# Side-chain recognition between a minibinder and a Caldisphaera nuclease

The target is a RecB-family nuclease from Caldisphaera, or possibly one domain of it. Its site is an exposed β-strand edge flanked by helices.

Target sequence: MDAKIIPVIHNVSSVQKLIDMAKLSFGFGYKMIIISKAYGSAAQNGIAEVFKIALKEGKGVVVLPDLKDALELYNPKKVILIDKDNAKEEIDIVNPPVNNETLIVFNGSDSSFSPNELTLGEPYYIKGIKSRIGSVAEAALILYSFSQGHVV

Starting minibinder, 66 residues: GHTLTVELDEDGELTLAELVSPSLRAIFNFPDAREIEDELRKVARYLRRKGEDDAAESVERALRER

Predicted complex (target, then binder):
């Protein structure tokens, strides 16, 4: 399946956060999501619940151990890392950039991406937002914006 | 070694596949069998690139049997 934009829920331990991010992704019309480096209760309980929701909504889920596995398997043209502290670029949610074969990666631990992870993509944040607002809110704003102007 | 595990829906169509190998551990959960088969083709190519020919053959065999 060659989805043009794939949300990646990375480094997540919260069941509720994982489910919320999956629900909003599917609700905006994204055909599939990737869950990478899930741990704790998200791995133990959350993934199974996401599978049930995804099948009910007609959507796909891929579970991988780490972010680099997603790059190696999918060979995206672009990897966007949502990271306020390291951002070198901005996403204008009124006029989002046109992207093809893109992974948009959200950090479920509410921390910056590690130095190794920063070699895998380009860090961005939402234009005009002064501080981190959390991965669920970031995903809602960014994924809604991209779904309005792009094939997902 | 490697393992490939699949689950089928009520109509006998693939809905889930789990691969565990030295180079890749992945779970694919899709409602449409054609979509999961496309993902598995990507996996087989990846495994061949990594030199895991036995694992790749297992995936390819599962695809042929559908």
């Amino acid at each position: 399946m060659d989805a043009k934009i794939i949300p990646v829920i990375h480094n997540v331990s919260s069941v509720q956060k994982l489910i919320d991010m999956a629900k909003l992704s599917f609700g905006f019309g994204y055909k599939m999501i990737i869950i990478s480096k899930a741990y704790g209760s998200a791995a133990q309980n959350g993934i199974a619940e996401v599978f049930k929701i995804a099948l009910k909504e007609g959507k796909g889920v891929v579970v991988l151990p780490d972010l680099k596995d997603a790059l190696e398997l999918y060979n995206p043209k672009k990897v966007i890392l949502i990271d306020k502290d390291n951002a070198k670029e901005e996403i204008d949610i009124v006029n989002p950039p046109v992207n093809n074969e893109t992974l948009i990666v959200f950090n479920g631990s509410d921390s910056s991406f590690s130095p190794n992870e920063l070699t895998l993509g380009e860090p961005y944040y939402i234009k005009g937002i002064k501080s981190r607002i959390g991965s669920v809110a970031e995903a809602a704003l960014i994924l809604y914006s991209f779904s309005q102007g792009h094939v997902v | 070694g490697h393992t490939l595990t699949v689950e089928l829906d009520e109509d006998g169509e693939l809905t889930l596949a789990e691969l565990v190998s030295p180079s890749l551990r992945a779970i694919f959960n899709f409602p449409d069998a054609r979509e999961i088969e496309d993902e598995l083709r990507k996996v087989a190519r990846y495994l061949r690139r990594k030199g895991e020919d036995d694992a790749a053959e297992s995936v390819e065999r599962a695809l042929r049997e559908r």

All structures and binding outcomes described here are computed, and none is measured.

The binder's third strand pairs with the target's edge through backbone hydrogen bonds, from Ile27 to target Val63 and from Asn29 to target Val61. The binder's helix reaches target Glu72 and Tyr74. Each design carries three replacements in the parent, the best binder so far, so no effect can be assigned to one replacement with certainty.

1. In simulations of the complex, the p.Ile27Val/p.Asn29Met/p.Glu35Leu variant is predicted to bind about as favorably as the parent. Binder Met29 adds contact with target Ala54 but gives up asparagine's hydrogen bond to the target's Phe51 backbone. Binder Val27 keeps its backbone bond to target Val63 but loses the packing there, and position 35 has no steady contact. Gains and losses may cancel, and the parent stays.

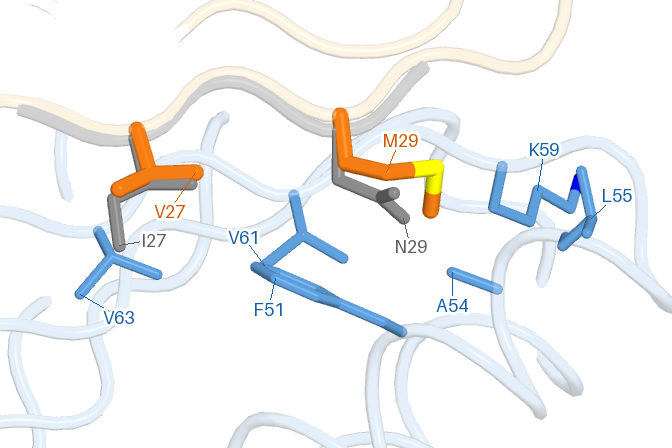
Binder p.Asn29Met and p.Ile27Val near target Phe51, Ala54 and Val63, with old side chains gray, new ones orange and target residues blue. Each close-up shows one of several predicted models, with close polar atoms joined by dashes; only those that persist from model to model count as bonds in the text.

2. With p.Ile27Val/p.Asn29Val/p.Lys42Phe, the design is predicted to be a looser binder than the parent. Phe42 on the binder's helix settles against target Leu73 and Tyr74, which lysine only grazes. However, the valines forfeit packing with target Val63 and the hydrogen bond to target Phe51, while binder Tyr46 loses its bond to target Glu72. These losses apparently dominate.

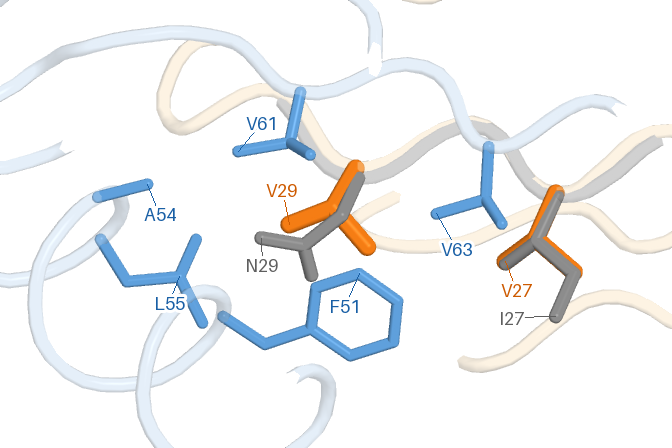
Binder p.Asn29Val and p.Ile27Val near target Phe51, Leu55 and Val63.

3. For p.Glu18Thr/p.Asn29Phe/p.Ile36Leu, the predicted call is better. Binder Phe29 lies against target Phe51, Leu55 and now Ala54, with strand pairing intact. A ring on this nonpolar helix face plausibly repays the loss of asparagine's hydrogen bond. Binder positions 18 and 36 make no steady contact before or after. This design becomes the parent.

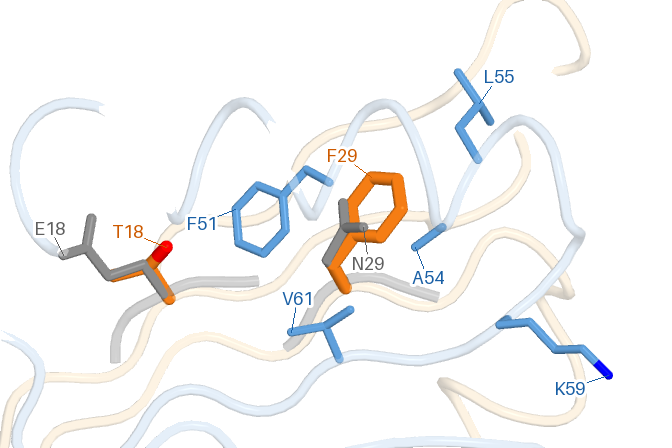
Binder p.Asn29Phe and p.Glu18Thr, with target Phe51, Ala54 and Leu55.

4. The modelled p.Ala26Ile/p.Lys42Met/p.Val43Trp variant binds far less favorably than the parent. Binder Ile26 reaches target Val62, Met42 keeps lysine's contact with target Tyr74, and Trp43, like valine, only brushes target Leu73. The binder shifts, and its Ile27 pairs with target Val61 instead of Val63. The added bulk may push the strand out of register.

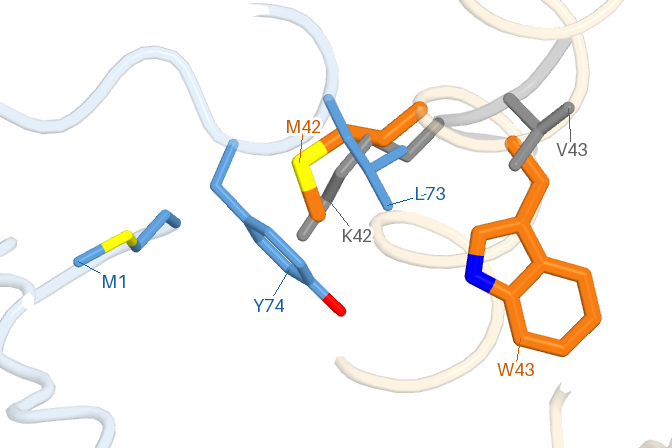
Binder p.Lys42Met and p.Val43Trp near target Leu73 and Tyr74.

5. The p.Leu4Phe/p.Phe29Asn/p.Leu36Ile design is predicted to be a much looser binder than the parent. Binder Asn29 still meets target Phe51 and Leu55, but it loses Ala54 without recovering its original hydrogen bond to Phe51. Binder positions 4 and 36 have no steady target contact, so the missing ring is the likeliest cause, although effects on the binder's fold remain possible.

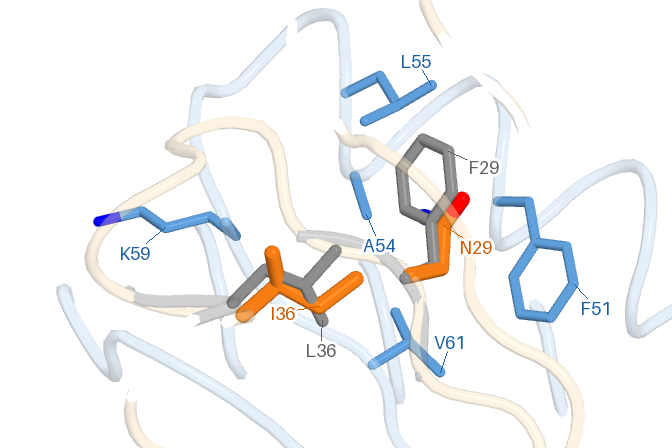
Binder p.Phe29Asn and p.Leu36Ile, with target Phe51, Ala54 and Leu55.

6. For p.Phe28Leu/p.Phe30Glu/p.Glu35Leu, the computed call is no real difference. The two parental rings cover target Met32, Gly60, Val62 and Leu73, whereas their replacements hardly reach the target and binder Leu35 makes no steady contact. The binder shifts, pairing its Arg25 with target Val63 and setting its Leu24 against target Leu64. The new arrangement may compensate, but the parent is retained.

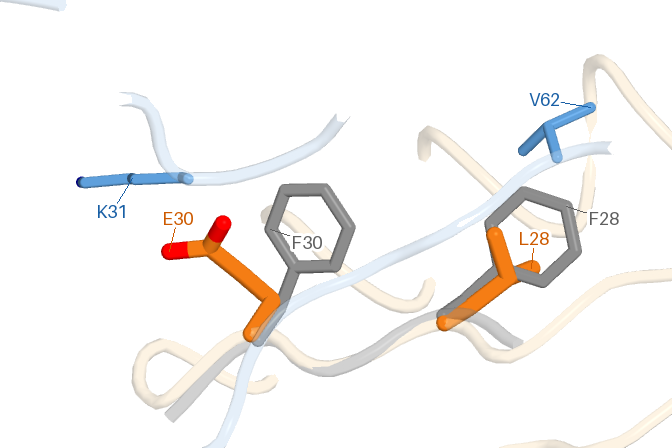
Binder p.Phe30Glu and p.Phe28Leu near target Lys31 and Val62, with the parent overlaid on the new pose.

7. In simulations, p.Ala26Met/p.Phe28Leu/p.Phe29Arg is computed to bind about as favorably as the parent. The strand slides again: binder Arg29 leaves target Phe51 and Ala54, hydrogen-bonds to the target's Leu55 backbone and pairs with its Lys59. Binder Leu28 makes only glancing contacts, while Met26 takes over target Val62. This seems an equivalent fit, and it is not carried forward.

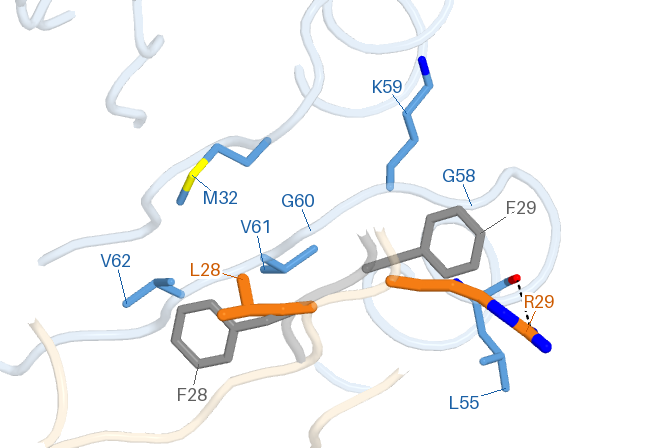
Binder p.Phe29Arg and p.Phe28Leu near target Leu55, Lys59 and Val62, with the parent overlaid on the new pose.

8. With p.Phe28Tyr/p.Phe29Trp/p.Tyr46Leu, the expected result is a far looser binder than the parent. Binder Trp29 hydrogen-bonds to the target's Phe51 backbone but loses target Ala54. Binder Tyr28 loses target Leu73, and Leu46, lacking a hydroxyl, cannot keep the bond to target Glu72. Any of these losses may contribute.

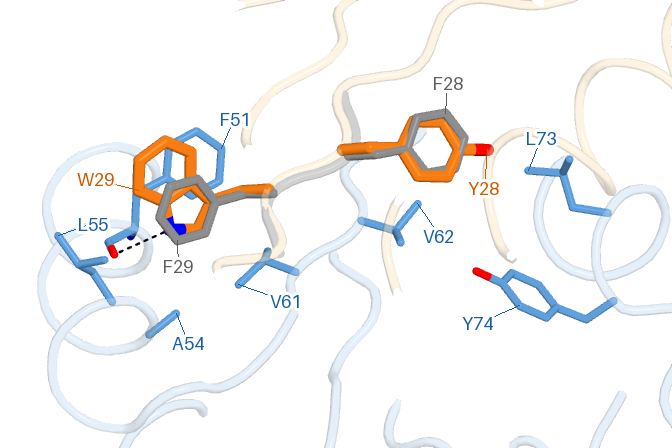
Binder p.Phe29Trp and p.Phe28Tyr near target Phe51, Leu55, Val62 and Leu73.

9. For p.Ala26Val/p.Ile27Thr/p.Lys50Leu, the prediction is essentially no difference. Binder Val26 gains firmer contact with target Leu64, perhaps offsetting the packing that Thr27 loses at target Val63, where the backbone bond survives. Binder Leu50 gives up only a faint contact with target Glu72. The parent stands.

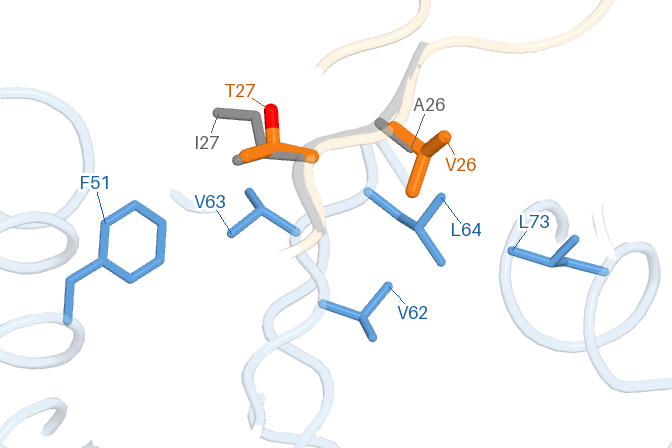
Binder p.Ile27Thr and p.Ala26Val near target Phe51, Val63 and Leu64.

10. In the modelled complex, p.Leu16Lys/p.Glu39Gln/p.Lys42Ile is predicted to bind more favorably than the parent. Binder Gln39 gives up a salt bridge to target Lys4, keeps the hydrogen bond to target Tyr74, and now rests against that ring and target Met32. Binder Ile42 covers target Leu73 as well as Tyr74, while position 16 still only grazes target Phe51. Closer packing here seems worth more than the charge pair. This design becomes the parent.

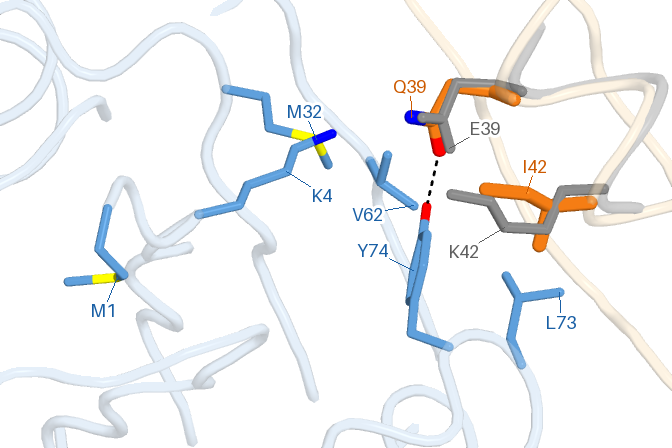
Binder p.Glu39Gln and p.Lys42Ile near target Lys4, Met32, Leu73 and Tyr74.

11. The p.Leu24Phe/p.Pro31Leu/p.Glu35Asp design is computed to be a much looser binder than the parent. Binder Phe24 leaves target Leu73 for Leu64, Pro65 and Asp69. In the binder's loop, Leu31 loses target Gly58, while binder Asp35 stays peripheral. Binder Ile27 loses its packing and Tyr46 its hydrogen bond, suggesting that the new contacts come at the expense of central ones.

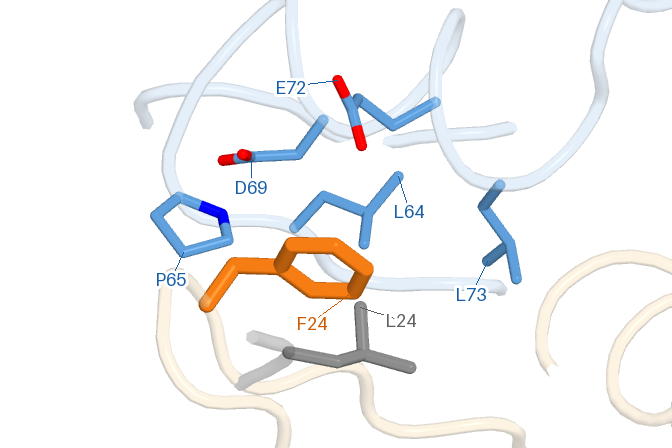
Binder p.Leu24Phe near target Leu64, Pro65, Asp69 and Leu73.

12. For p.Leu24Lys/p.Arg25Phe/p.Glu35Gln, the predicted call is far worse. Binder Lys24 trades target Leu73 for a salt bridge with target Asp69. Binder Phe25 lies along target Val63, Leu64 and Pro65, which arginine only skims, and binder Gln35 remains marginal. Exposed salt bridges often yield little, and this one may not repay the accompanying loss of binder Ile27's contact with target Phe51 and Tyr46's bond to target Glu72.

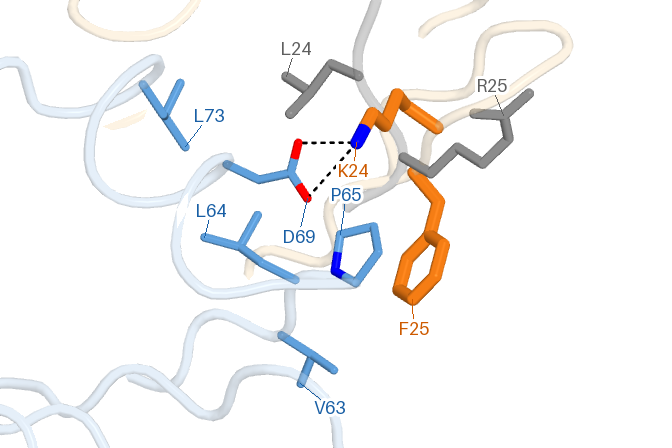
Binder p.Arg25Phe and p.Leu24Lys near target Val63, Pro65 and Asp69.

13. The modelled p.Ala26Phe/p.Ile27Tyr/p.Ile42Phe variant binds far less favorably than the parent. Binder Phe26 spreads over target Leu64, Pro65, Asp69 and Leu73, but binder Leu24 and Phe42 both lose that last residue. Binder Tyr27 loses target Phe51, and Tyr46 its bond to target Glu72. Three added rings may crowd a surface that is already filled.

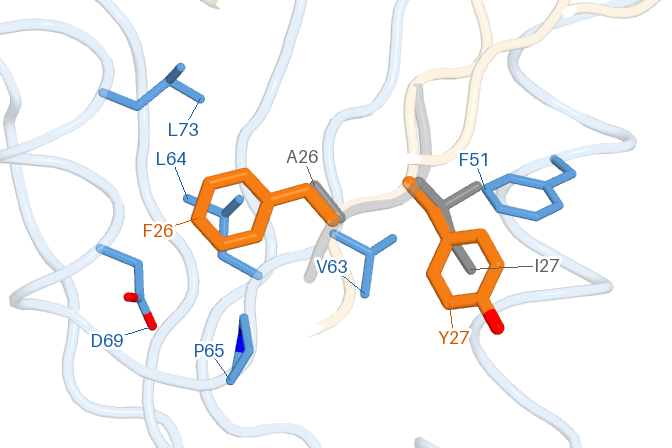
Binder p.Ile27Tyr and p.Ala26Phe near target Phe51, Val63, Leu64 and Leu73.

14. With p.Ala26Val/p.Phe30Leu/p.Tyr46Asp, binding is predicted to be much looser than the parent's. Binder Val26 again meets target Leu64, but Leu30 falls short of target Val62. Binder Asp46 loses target Glu72, whose like charge may repel it. Binder Leu24 and Phe28 also part from target Leu73.

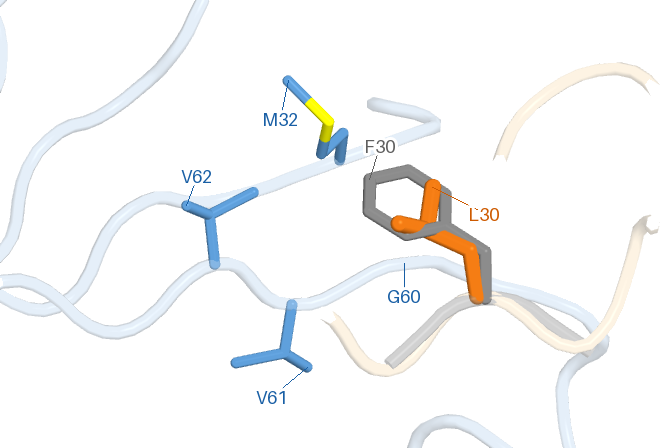
Binder p.Phe30Leu near target Met32, Gly60 and Val62.

15. For p.Leu24Tyr/p.Phe30Leu/p.Tyr46Met, the computed call is far worse. This time binder Leu30 keeps target Met32 and Val62 but loses Gly60, suggesting that leucine cannot span what phenylalanine covers. Binder Tyr24 turns toward target Pro65 and Asp69, and Met46 lacks the hydrogen bond to target Glu72. Both lose target Leu73.

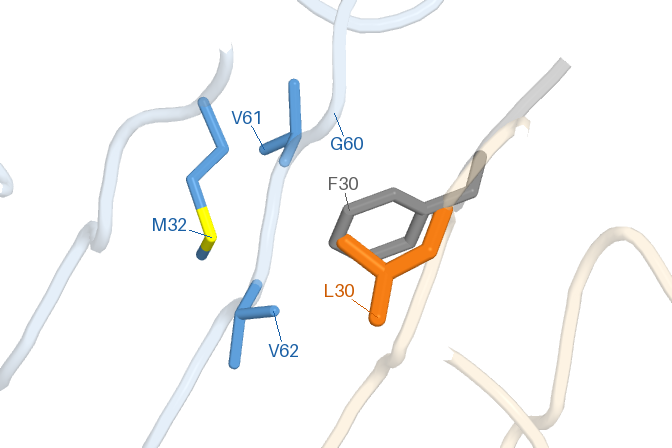
Binder p.Phe30Leu beside target Met32, Gly60, Val61 and Val62.

16. In simulations, p.Phe28Ile/p.Phe30Lys/p.Tyr46His is predicted to bind much less favorably than the parent. Binder Ile28 and Lys30 surrender the aromatic packing around target Val62, and binder His46 keeps target Leu73 but not Glu72. The pose shifts, breaking binder Ile27's pairing with target Val63. Design 6 tolerates losing both phenylalanines, so the further loss of binder Tyr46 may matter, though the replacements and parents differ.

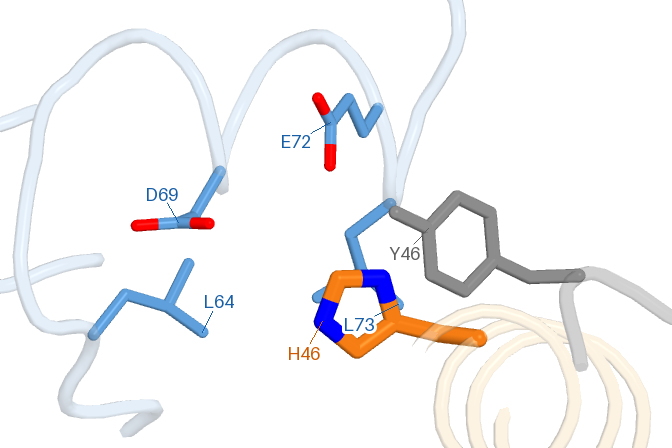
Binder p.Tyr46His near target Glu72 and Leu73, with the parent overlaid on the new pose.

17. The p.Leu24Val/p.Phe30Tyr/p.Ile42Lys design is expected to be a far looser binder than the parent. Binder Tyr30 preserves phenylalanine's contacts. However, the binder's shorter Val24 and charged Lys42 make no steady contact, withdrawing from target Leu73 and Tyr74, and binder Gln39 loses target Met32. Reduced nonpolar coverage is the probable explanation.

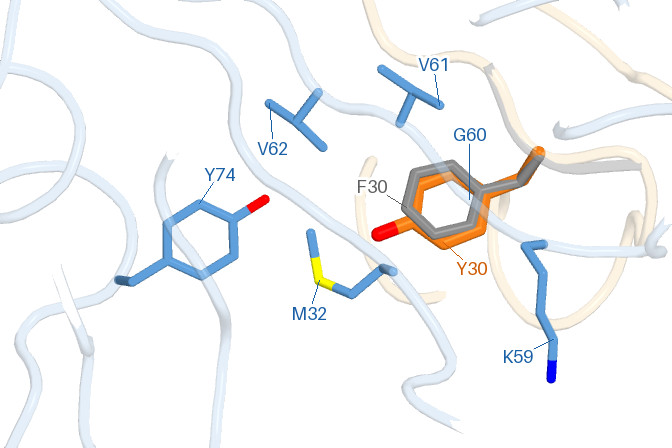
Binder p.Phe30Tyr near target Met32, Gly60 and Val62.

The best binder overall is design 10, which carries p.Leu16Lys/p.Glu18Thr/p.Asn29Phe/p.Ile36Leu/p.Glu39Gln/p.Lys42Ile. It is predicted to bind far better than the starting design, and its interface is modelled with confidence.

Final sequence: GHTLTVELDEDGELTKATLVSPSLRAIFFFPDARELEDQLRIVARYLRRKGEDDAAESVERALRER

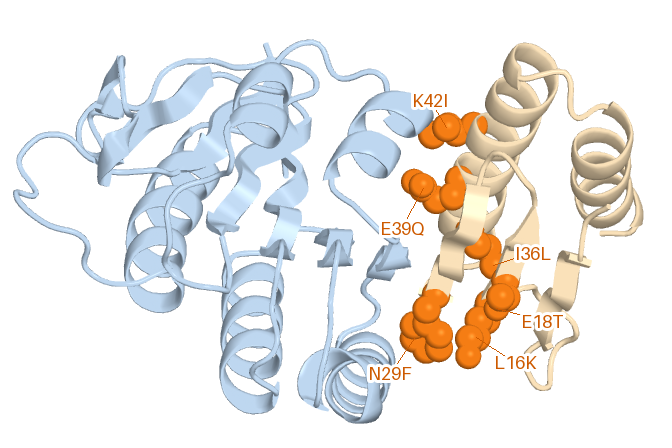
The final complex, with the target pale blue, the binder pale orange and side chains that differ from the start as orange spheres.

The predictions favor a binder strand paired through positions 27 and 29 with target Val63 and Val61, bearing nonpolar side chains on both faces. On one face, binder Ile27 and Phe29 share target Phe51, and the ring extends to target Ala54 and Leu55. On the other, binder Phe28 and Phe30 flank target Val62. Around target Leu73 and Tyr74, the preference is for medium-sized aliphatic residues, binder Leu24 and Ile42, together with neutral Gln39. Binder Tyr46 combines packing with a hydrogen bond to target Glu72, whose backbone also bonds to binder Arg49.

The predictions argue against replacing binder Leu24 or Tyr46, or putting a ring at position 42, since every design that does so fares worse, although always with other replacements present. Shifted strand pairings at best match the parent, and new peripheral rings or salt bridges bring no predicted gain when the central contacts are lost.